# Nanobody substitutions against a BrnT family toxin

The target is a bacterial BrnT family toxin.

Target sequence: MPLTFEWDANKARTNLAKHGIGFEEASTVFGDNLSLTILDPLHSEMEDRFVTIGTSHRGKLLVVVHTERGENMRIISARPARRREQKSYEEKTSEIQ

Starting nanobody, numbered sequentially along the chain: EVQLVESGGGVVQPGGSLRLSCAASGFTFRYYDMYWYRQAAGIERELIASIGVVGIRTYVDSVKGRFTISRDNSENTMYLQMNSLRAEDTGLYYCAAGRVSRLDFERRGPDYWGQGTLVTVSS

Predicted starting complex, target first:
Amino acid sequence: MPLTFEWDANKARTNLAKHGIGFEEASTVFGDNLSLTILDPLHSEMEDRFVTIGTSHRGKLLVVVHTERGENMRIISARPARRREQKSYEEKTSEIQ
Amino acid sequence: EVQLVESGGGVVQPGGSLRLSCAASGFTFRYYDMYWYRQAAGIERELIASIGVVGIRTYVDSVKGRFTISRDNSENTMYLQMNSLRAEDTGLYYCAAGRVSRLDFERRGPDYWGQGTLVTVSS
Repeated sequence: MPLTFEWDANKARTNLAKHGIGFEEASTVFGDNLSLTILDPLHSEMEDRFVTIGTSHRGKLLVVVHTERGENMRIISARPARRREQKSYEEKTSEIQ
Repeated sequence: EVQLVESGGGVVQPGGSLRLSCAASGFTFRYYDMYWYRQAAGIERELIASIGVVGIRTYVDSVKGRFTISRDNSENTMYLQMNSLRAEDTGLYYCAAGRVSRLDFERRGPDYWGQGTLVTVSS
């Protein structure tokens, strides 16, 4: 079942400049079957905003903020994972594998 | 009160198919990762498939290509389509649910469990 993605073009451009991560690459995180998703702790009240950590098709571990938009997944931001987040991802994926 | 109620189990010949359902109530279904576990006699309960809140599916190797997990958030229901069933698939199948975290990328395992539905694959 293919996921479909959308985003604001200006946000994608500023995200690439700030974090070095394009939203096309960020979308590939959702092909990582070992990804982890949480509710966004900063905007979780009254909003369906989620954060997913997973490996992109280029092998980078990314943290992607996203929300549902109808049948689409709207990408809001993406950045490389911090060391602490990487450790959490590695611990949880070893439980699955 | 939270309830997870499995149904669709039964007796089937090898190579046959079954579709399991898990009807959920008492919590906000769309905020929960959903799981199927299986327990054969004398063996620990094992996770066999999961479907996350964003629809990402996982499977253990022994069921990949044969089992399909799905969810319908409008009906608060999760499904497991089991095809090409084998004798080793015999067991008690449990639905489970775990709320996604708000604090950290930390999974604490399921919060809620169903009673299980029996699947018997025999000649």

All structures and outcomes are computed rather than measured, with each effect drawn from a comparison of predicted interfaces.

## R107G

The first candidate replaces R107 in the nanobody's CDR3 with glycine, and the modelled interface deteriorates. The arginine hydrogen-bonds to the backbone of target S35 and lies against target L36 and K92. With glycine, the complex cannot be placed with confidence. Losing the side chain and loosening the loop are both plausible causes. The starting design remains the incumbent, the best design so far.

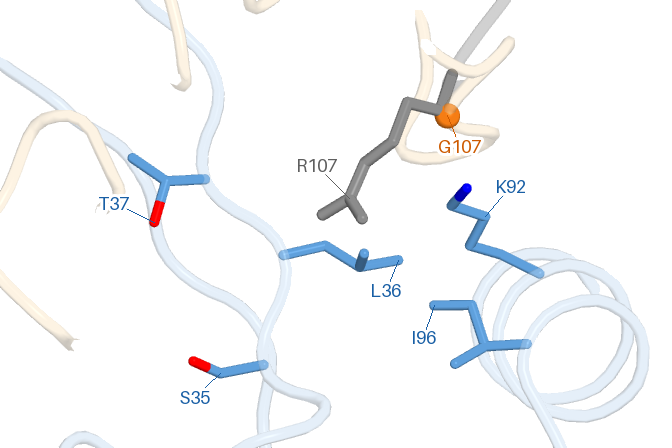
R107G near target S35, L36 and K92, with the old side chain in gray, the new residue in orange and the target's residues in blue. Each close-up shows one of several predicted models, with close polar atoms joined by dashes; the text counts only contacts that most of the models share.

## V54M

Methionine in place of V54 in CDR2 is disfavored by the calculation. The compact valine rests on target H66 and M73, whereas the methionine candidate has no reliable pose. Both side chains are hydrophobic, so the difficulty may be one of shape: methionine is longer and more flexible. V54 stays.

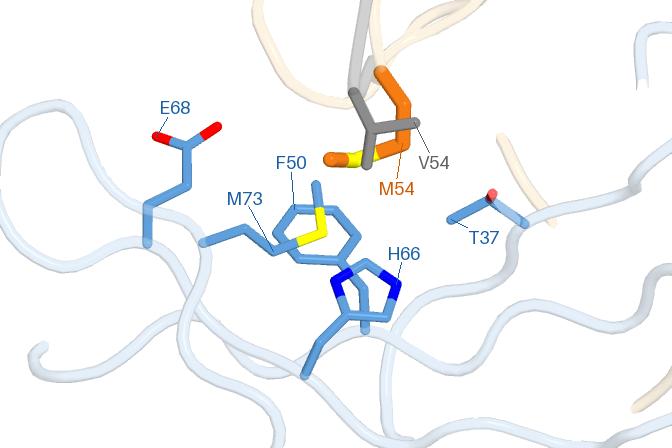
V54M beside target T37, F50, H66 and M73.

## I56N

With asparagine replacing I56 in CDR2, the modelled interface improves greatly. Isoleucine makes a nonpolar contact with target F30. Asparagine instead sits against target N33 and hydrogen-bonds to the backbone of target N33 and S35. An amide can both donate and accept hydrogen bonds, which probably suits the exposed peptide groups of this loop.

Other binder residues adjust as well. V54 takes over the contact with target F30, R57 gains a backbone hydrogen bond to target N33, and V100 meets target I38. Binder T58 leaves target N33, and binder R107 leaves target L36. I56N is carried forward in the new incumbent.

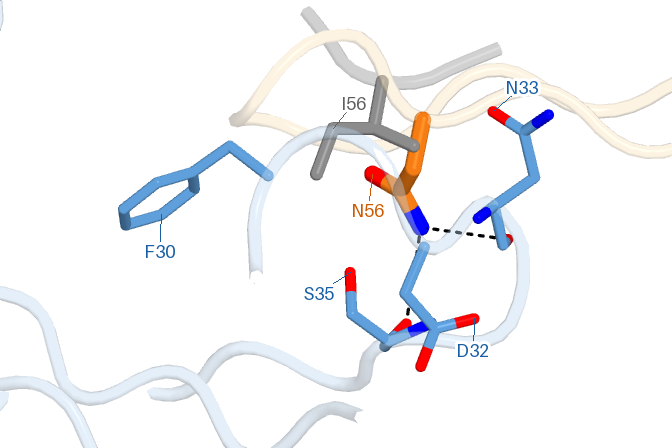
I56N with target F30, D32, N33 and S35.

## R102F

Changing R102 in CDR3 to phenylalanine makes the modelled interaction much weaker. The arginine lies against target L39, which might seem a good partner for an aromatic ring, but the candidate yields no trustworthy pose. A rigid, bulky ring may be hard to accommodate at this point in the loop. The incumbent is unchanged.

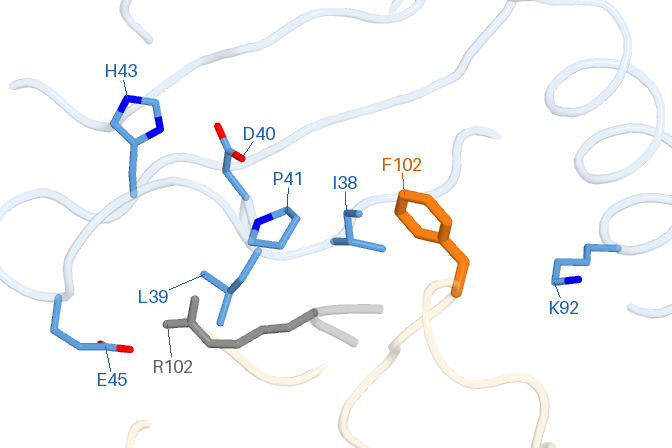
R102F laid onto the earlier design's pose, near target L39, D40, P41 and H43.

## R102S

Serine at the same CDR3 position is favored by the calculation. Where arginine leans on target L39, serine only grazes target L39 and P41, so the contacts alone do not explain the gain. Taken with the phenylalanine result, it suggests that a small residue lets the loop settle more easily. R102S joins I56N in the incumbent.

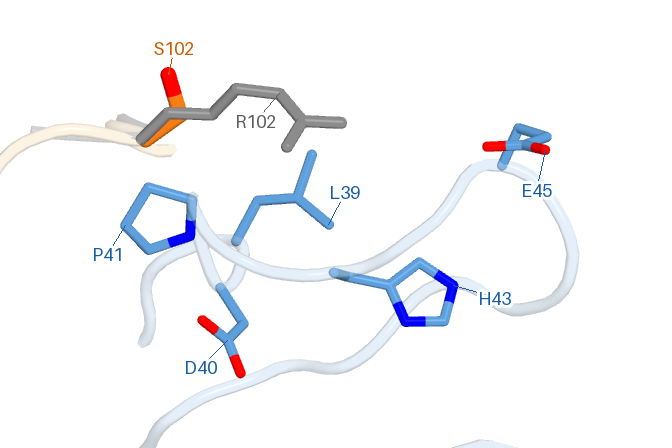
R102S alongside target L39, D40, P41 and H43.

## L103G

When L103 in CDR3 becomes glycine, the modelled interaction gets stronger. The leucine has no consistent partner on the target, while glycine forms a backbone-to-backbone hydrogen bond with target L39. Relative to the incumbent, binder F105 also gains contact with target T52 and V63, and binder R107 gains a hydrogen bond to the backbone of target L34.

Glycine can adopt backbone angles that are unfavorable for other residues, which may let CDR3 line up with the target strand containing L39. The incumbent now carries I56N, R102S and L103G.

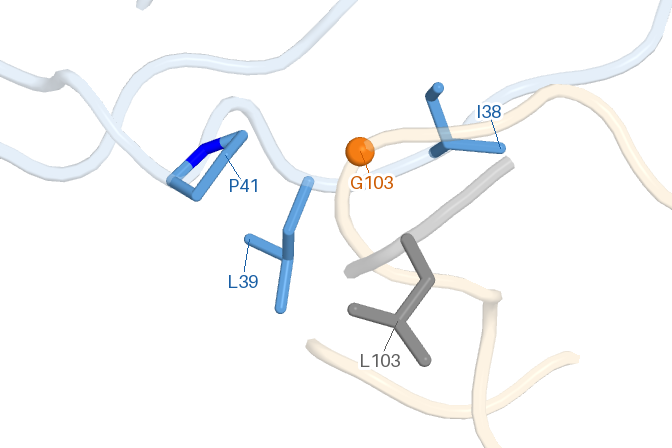
L103G next to target I38, L39 and P41.

## G103E

This candidate puts glutamate at binder position 103, and the modelled interface deteriorates sharply. Glycine's backbone bond to target L39 disappears, and glutamate finds no lasting contact in return. Binder S101 also loses its backbone bond to target L39, binder V100 comes away from the same residue, and binder F105 leaves target T52.

A new backbone hydrogen bond from binder D104 to target S88 does not compensate. The substitution seems to pull a whole stretch of CDR3 out of line with the strand, and G103 is kept.

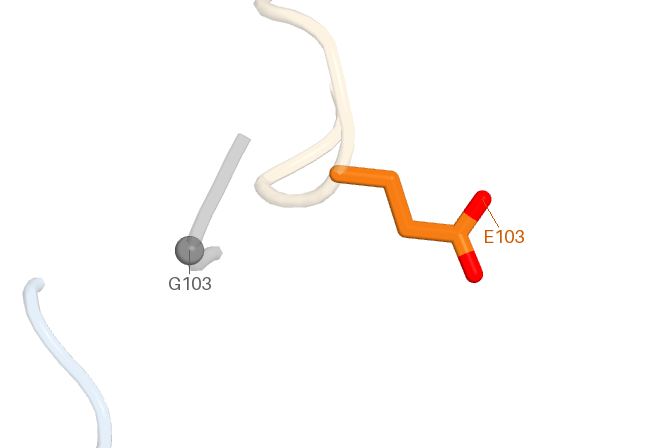
G103E with the old binder laid onto the new pose and no target residue near enough to be drawn.

## V54A

Trimming V54 in CDR2 to alanine is strongly disfavored by the calculation. In the incumbent, valine nestles among target F30, T37 and M73. Alanine only brushes target L3, F30, H66 and M73, the pose shifts, and binder R57 loses its backbone hydrogen bond to target N33.

Methionine also fares worse than valine, although in the starting design. Together the results suggest a site with a narrow size preference, which alanine underfills. The incumbent retains valine.

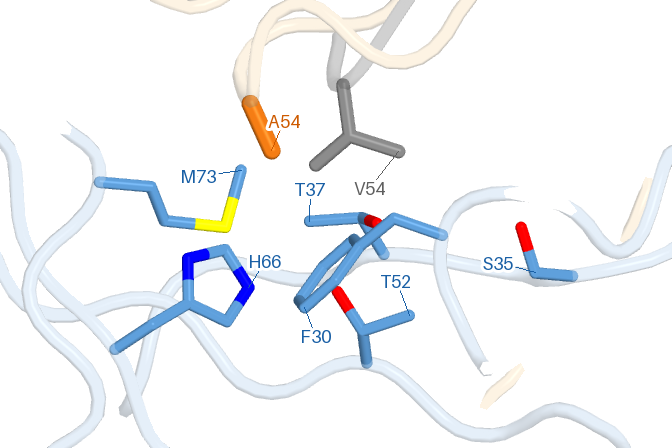
V54A among target F30, T37, H66 and M73.

## G103W

Tryptophan in place of G103 in CDR3 leaves the modelled interaction much weaker. Its ring reaches target I38 and I53, but the backbone bond to target L39 is gone, and binder F105 loses contact with target T52, V63 and E85.

Since F105 also uses target I38 and I53, the two rings may compete for one surface. New hydrophobic contact can cost more than it brings if it displaces a well-seated neighbor. Glycine, preferred over leucine, glutamate and tryptophan, stays.

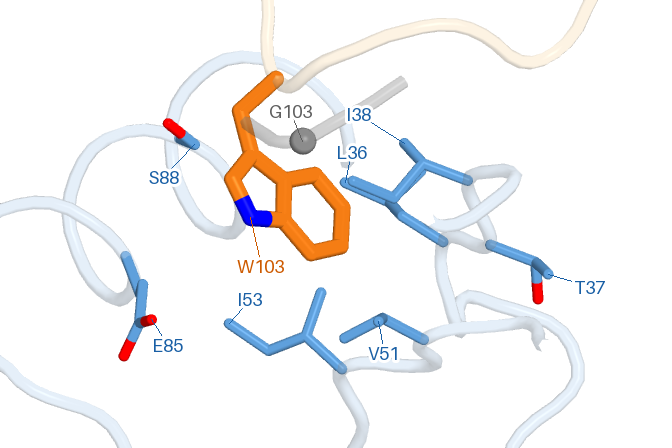
G103W near target I38, V51, I53 and E85, with the old binder laid onto the new pose.

## V53Y

The modelled interface deteriorates markedly when V53 in CDR2 becomes tyrosine. Valine touches target T37. Tyrosine keeps that contact, adds target F50 and hydrogen-bonds to target E68, so locally it looks attractive.

The losses are in CDR1: binder R30 gives up its salt bridge to target D48, and binder Y31 no longer rests on target L39 and D48. The larger ring probably pushes CDR1 off its own site. V53 is retained.

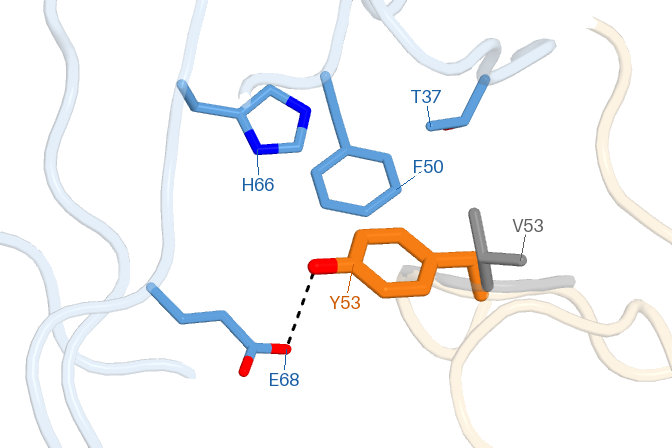
V53Y with target T37, F50, H66 and E68.

## V100N

Replacing V100 in CDR3 with asparagine is heavily disfavored by the calculation. Valine lies against target I38 and L39, and with asparagine no dependable pose emerges. The two side chains are of broadly similar size, so polarity is the likelier problem: an amide against these nonpolar side chains would shed water without gaining hydrogen bonds from them. The incumbent stands.

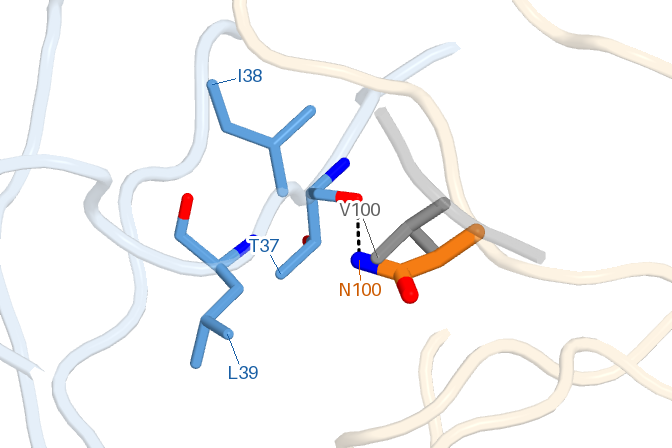
V100N beside target T37, I38 and L39.

## T58L

Leucine at CDR2 position 58, in place of threonine, leaves the modelled interface about the same. The incumbent's threonine touches target I96, and leucine extends this to target N33 and L34. Meanwhile, binder R107 loses its hydrogen bond to the backbone of target L34 and its contact with target L36. The gains and losses may simply cancel, and the substitution is not adopted.

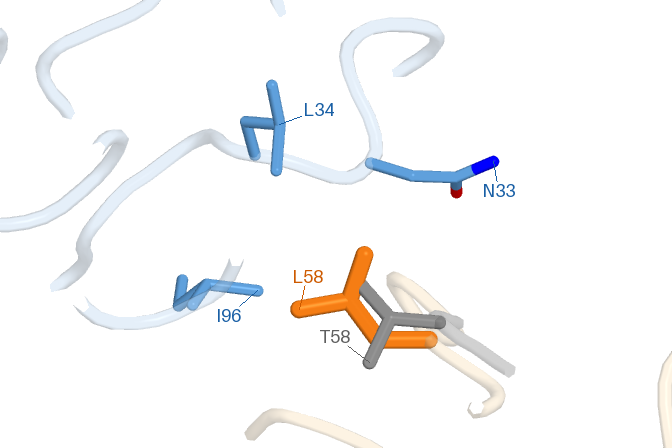
T58L near target N33, L34 and I96.

## N56I

Returning N56 in CDR2 to isoleucine makes the modelled interaction weaker. The hydrogen bonds to the backbone of target N33 and S35 give way to a contact with target F30. Binder V54 is displaced from F30, and binder R57 loses its backbone bond to target N33.

Added contacts between binder V53 and target F50, and between binder S101 and target I38, do not make up the difference. Asparagine is thus preferred both before and after the CDR3 substitutions, probably for its bonds to the loop, and it stays.

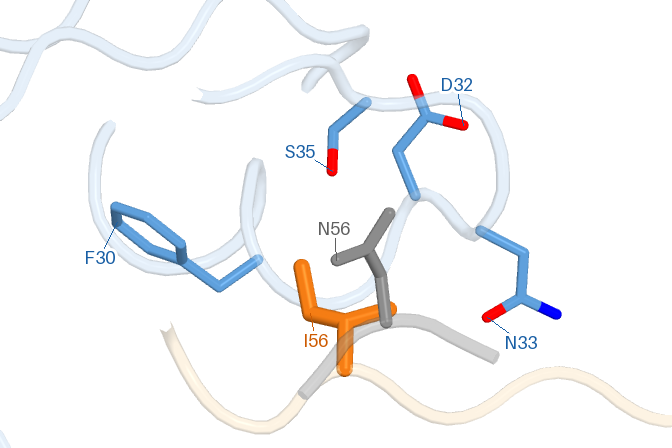
N56I alongside target F30, D32, N33 and S35.

## Y31D

With aspartate replacing Y31 in CDR1, the modelled interface deteriorates severely. Tyrosine spans target L39, D48 and F50 and hydrogen-bonds to D48. Aspartate gives up these contacts and brings a negative charge close to that of target D48. Repulsion probably compounds the loss of the ring, and Y31 is kept.

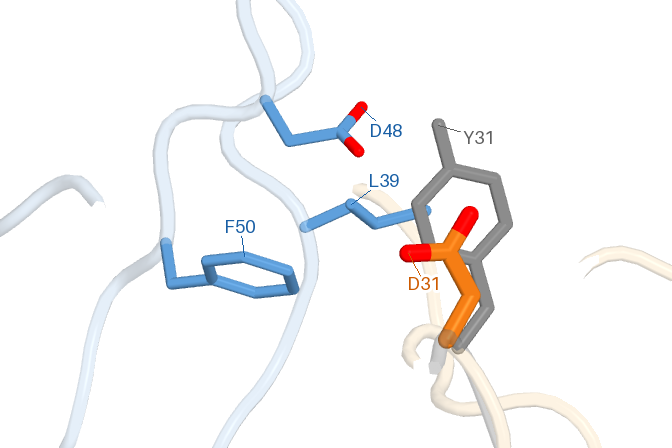
Y31D with target L39, D48 and F50.

## F105H

Histidine in place of F105 in CDR3 makes the modelled interaction far weaker. Phenylalanine sits among target L36, I38, V51, T52, I53, V63 and E85, and forms a backbone hydrogen bond with target S88. The histidine candidate cannot be positioned reliably.

Histidine is also aromatic, but it is smaller and much more polar, which likely suits this mostly hydrophobic patch poorly. The incumbent keeps F105.

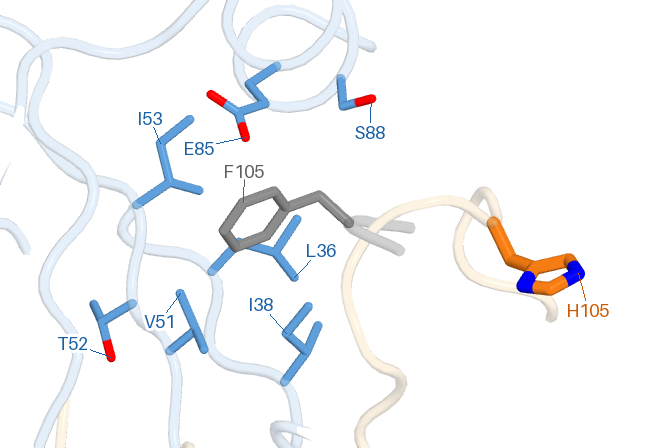
F105H laid onto the earlier design's pose, among target L36, I38, V51, I53 and E85.

## Y31I

The calculation disfavors isoleucine as a replacement for Y31 in CDR1. Isoleucine preserves the contacts with target L39 and F50, but it no longer touches or hydrogen-bonds to target D48. Elsewhere, binder V53 gains target F50, binder R107 gains target I96, and binder F105 loses target T52.

The setback is smaller than with aspartate. This ordering suggests that tyrosine contributes both nonpolar surface and a polar bond, and that isoleucine supplies only the former. Tyrosine remains.

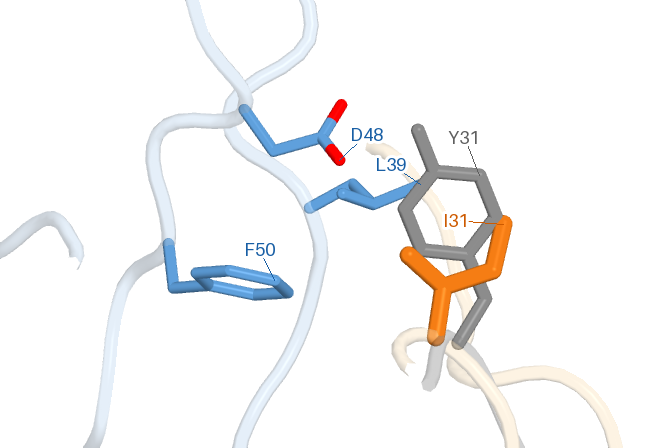
Y31I next to target L39, D48 and F50.

## R30H

When R30 in CDR1 becomes histidine, the modelled interface deteriorates greatly. Arginine forms a salt bridge with target D48, whereas histidine, shorter and mostly uncharged at neutral pH, holds no persistent contact.

The other loops are affected too. Binder V54 leaves target T37, and binder N56 and G103 lose their hydrogen bonds to the backbone of target N33 and L39, respectively. The salt bridge may therefore help orient the whole nanobody. R30 stays in the incumbent.

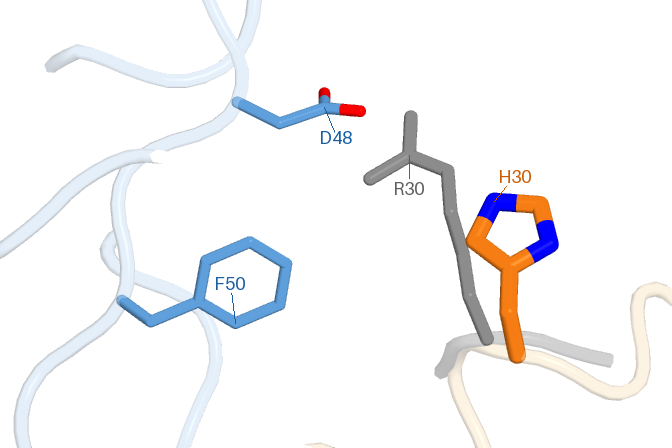
R30H near target D48 and F50.

## S101I

Exchanging S101 in CDR3 for isoleucine gives a weaker modelled interaction. Either residue makes the backbone-to-backbone hydrogen bond with target L39, so the differences lie elsewhere. Binder G103 loses its own bond to L39, binder V54 leaves target T37, and binder R30 switches its salt bridge from target D48 to E68.

Binder V100 and S102 pick up contacts with target F50 and P41, respectively, without offsetting this. The bulkier, branched side chain may disturb how the loops sit together. Serine is retained.

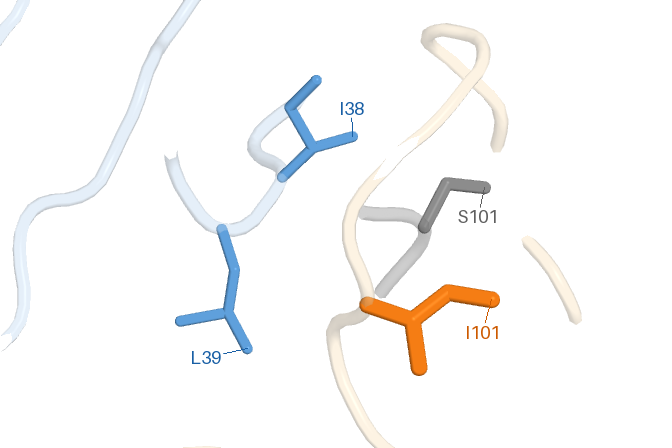
S101I beside target I38 and L39.

## T58A

Alanine in place of T58 in CDR2 leaves the modelled interaction essentially unchanged. Like threonine, it touches target I96, and it also meets target Q97. With leucine similarly neutral, the position appears to tolerate a range of sizes and to have little need for threonine's hydroxyl. The incumbent is not replaced.

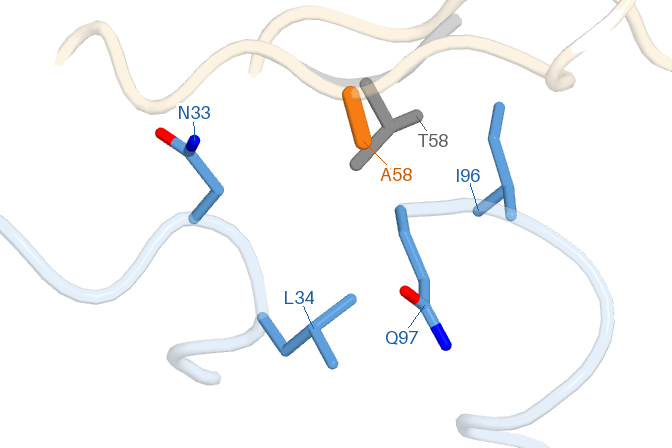
T58A with target N33, L34, I96 and Q97.

## I56N, R102S and L103G together

The best design overall carries I56N, R102S and L103G. Its modelled interface is greatly improved over that of the starting design and is predicted with confidence.

Final sequence: EVQLVESGGGVVQPGGSLRLSCAASGFTFRYYDMYWYRQAAGIERELIASIGVVGNRTYVDSVKGRFTISRDNSENTMYLQMNSLRAEDTGLYYCAAGRVSSGDFERRGPDYWGQGTLVTVSS

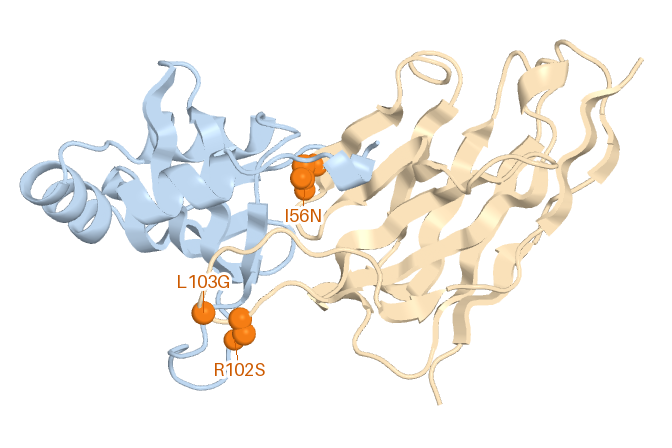
The whole final complex, with the target in pale blue, the binder in pale orange and the I56N, R102S and L103G positions as orange spheres.

## What this target wants from a binder

In CDR3, the predictions favor a loop that pairs its backbone with target L39 through binder S101 and G103. Small residues do best here: serine at 101 and 102, and glycine at 103. On either side, nonpolar side chains cover the target's strands, with valine at 100 on target I38 and L39, and phenylalanine at 105 in the patch around target I38, V51 and I53. Arginine at 107, which hydrogen-bonds to the target's backbone, is preferred to glycine.

In CDR1, they favor a long, positively charged side chain at 30 to pair with target D48, and tyrosine at 31 to bond to the same residue while covering target L39 and F50. In CDR2, they favor compact valines at 53 and 54, and asparagine at 56 to engage the backbone of target N33 and S35. Binder position 58 accepts threonine, leucine or alanine about equally.

The calculations argue against bulk at binder positions 101 to 103, polar replacements at 100 or 105, negative charge facing target D48, and either shrinking or lengthening the side chain at 54. They also disfavor large rings at 53 and 103, whose new contacts come at the expense of those that other binder residues already make.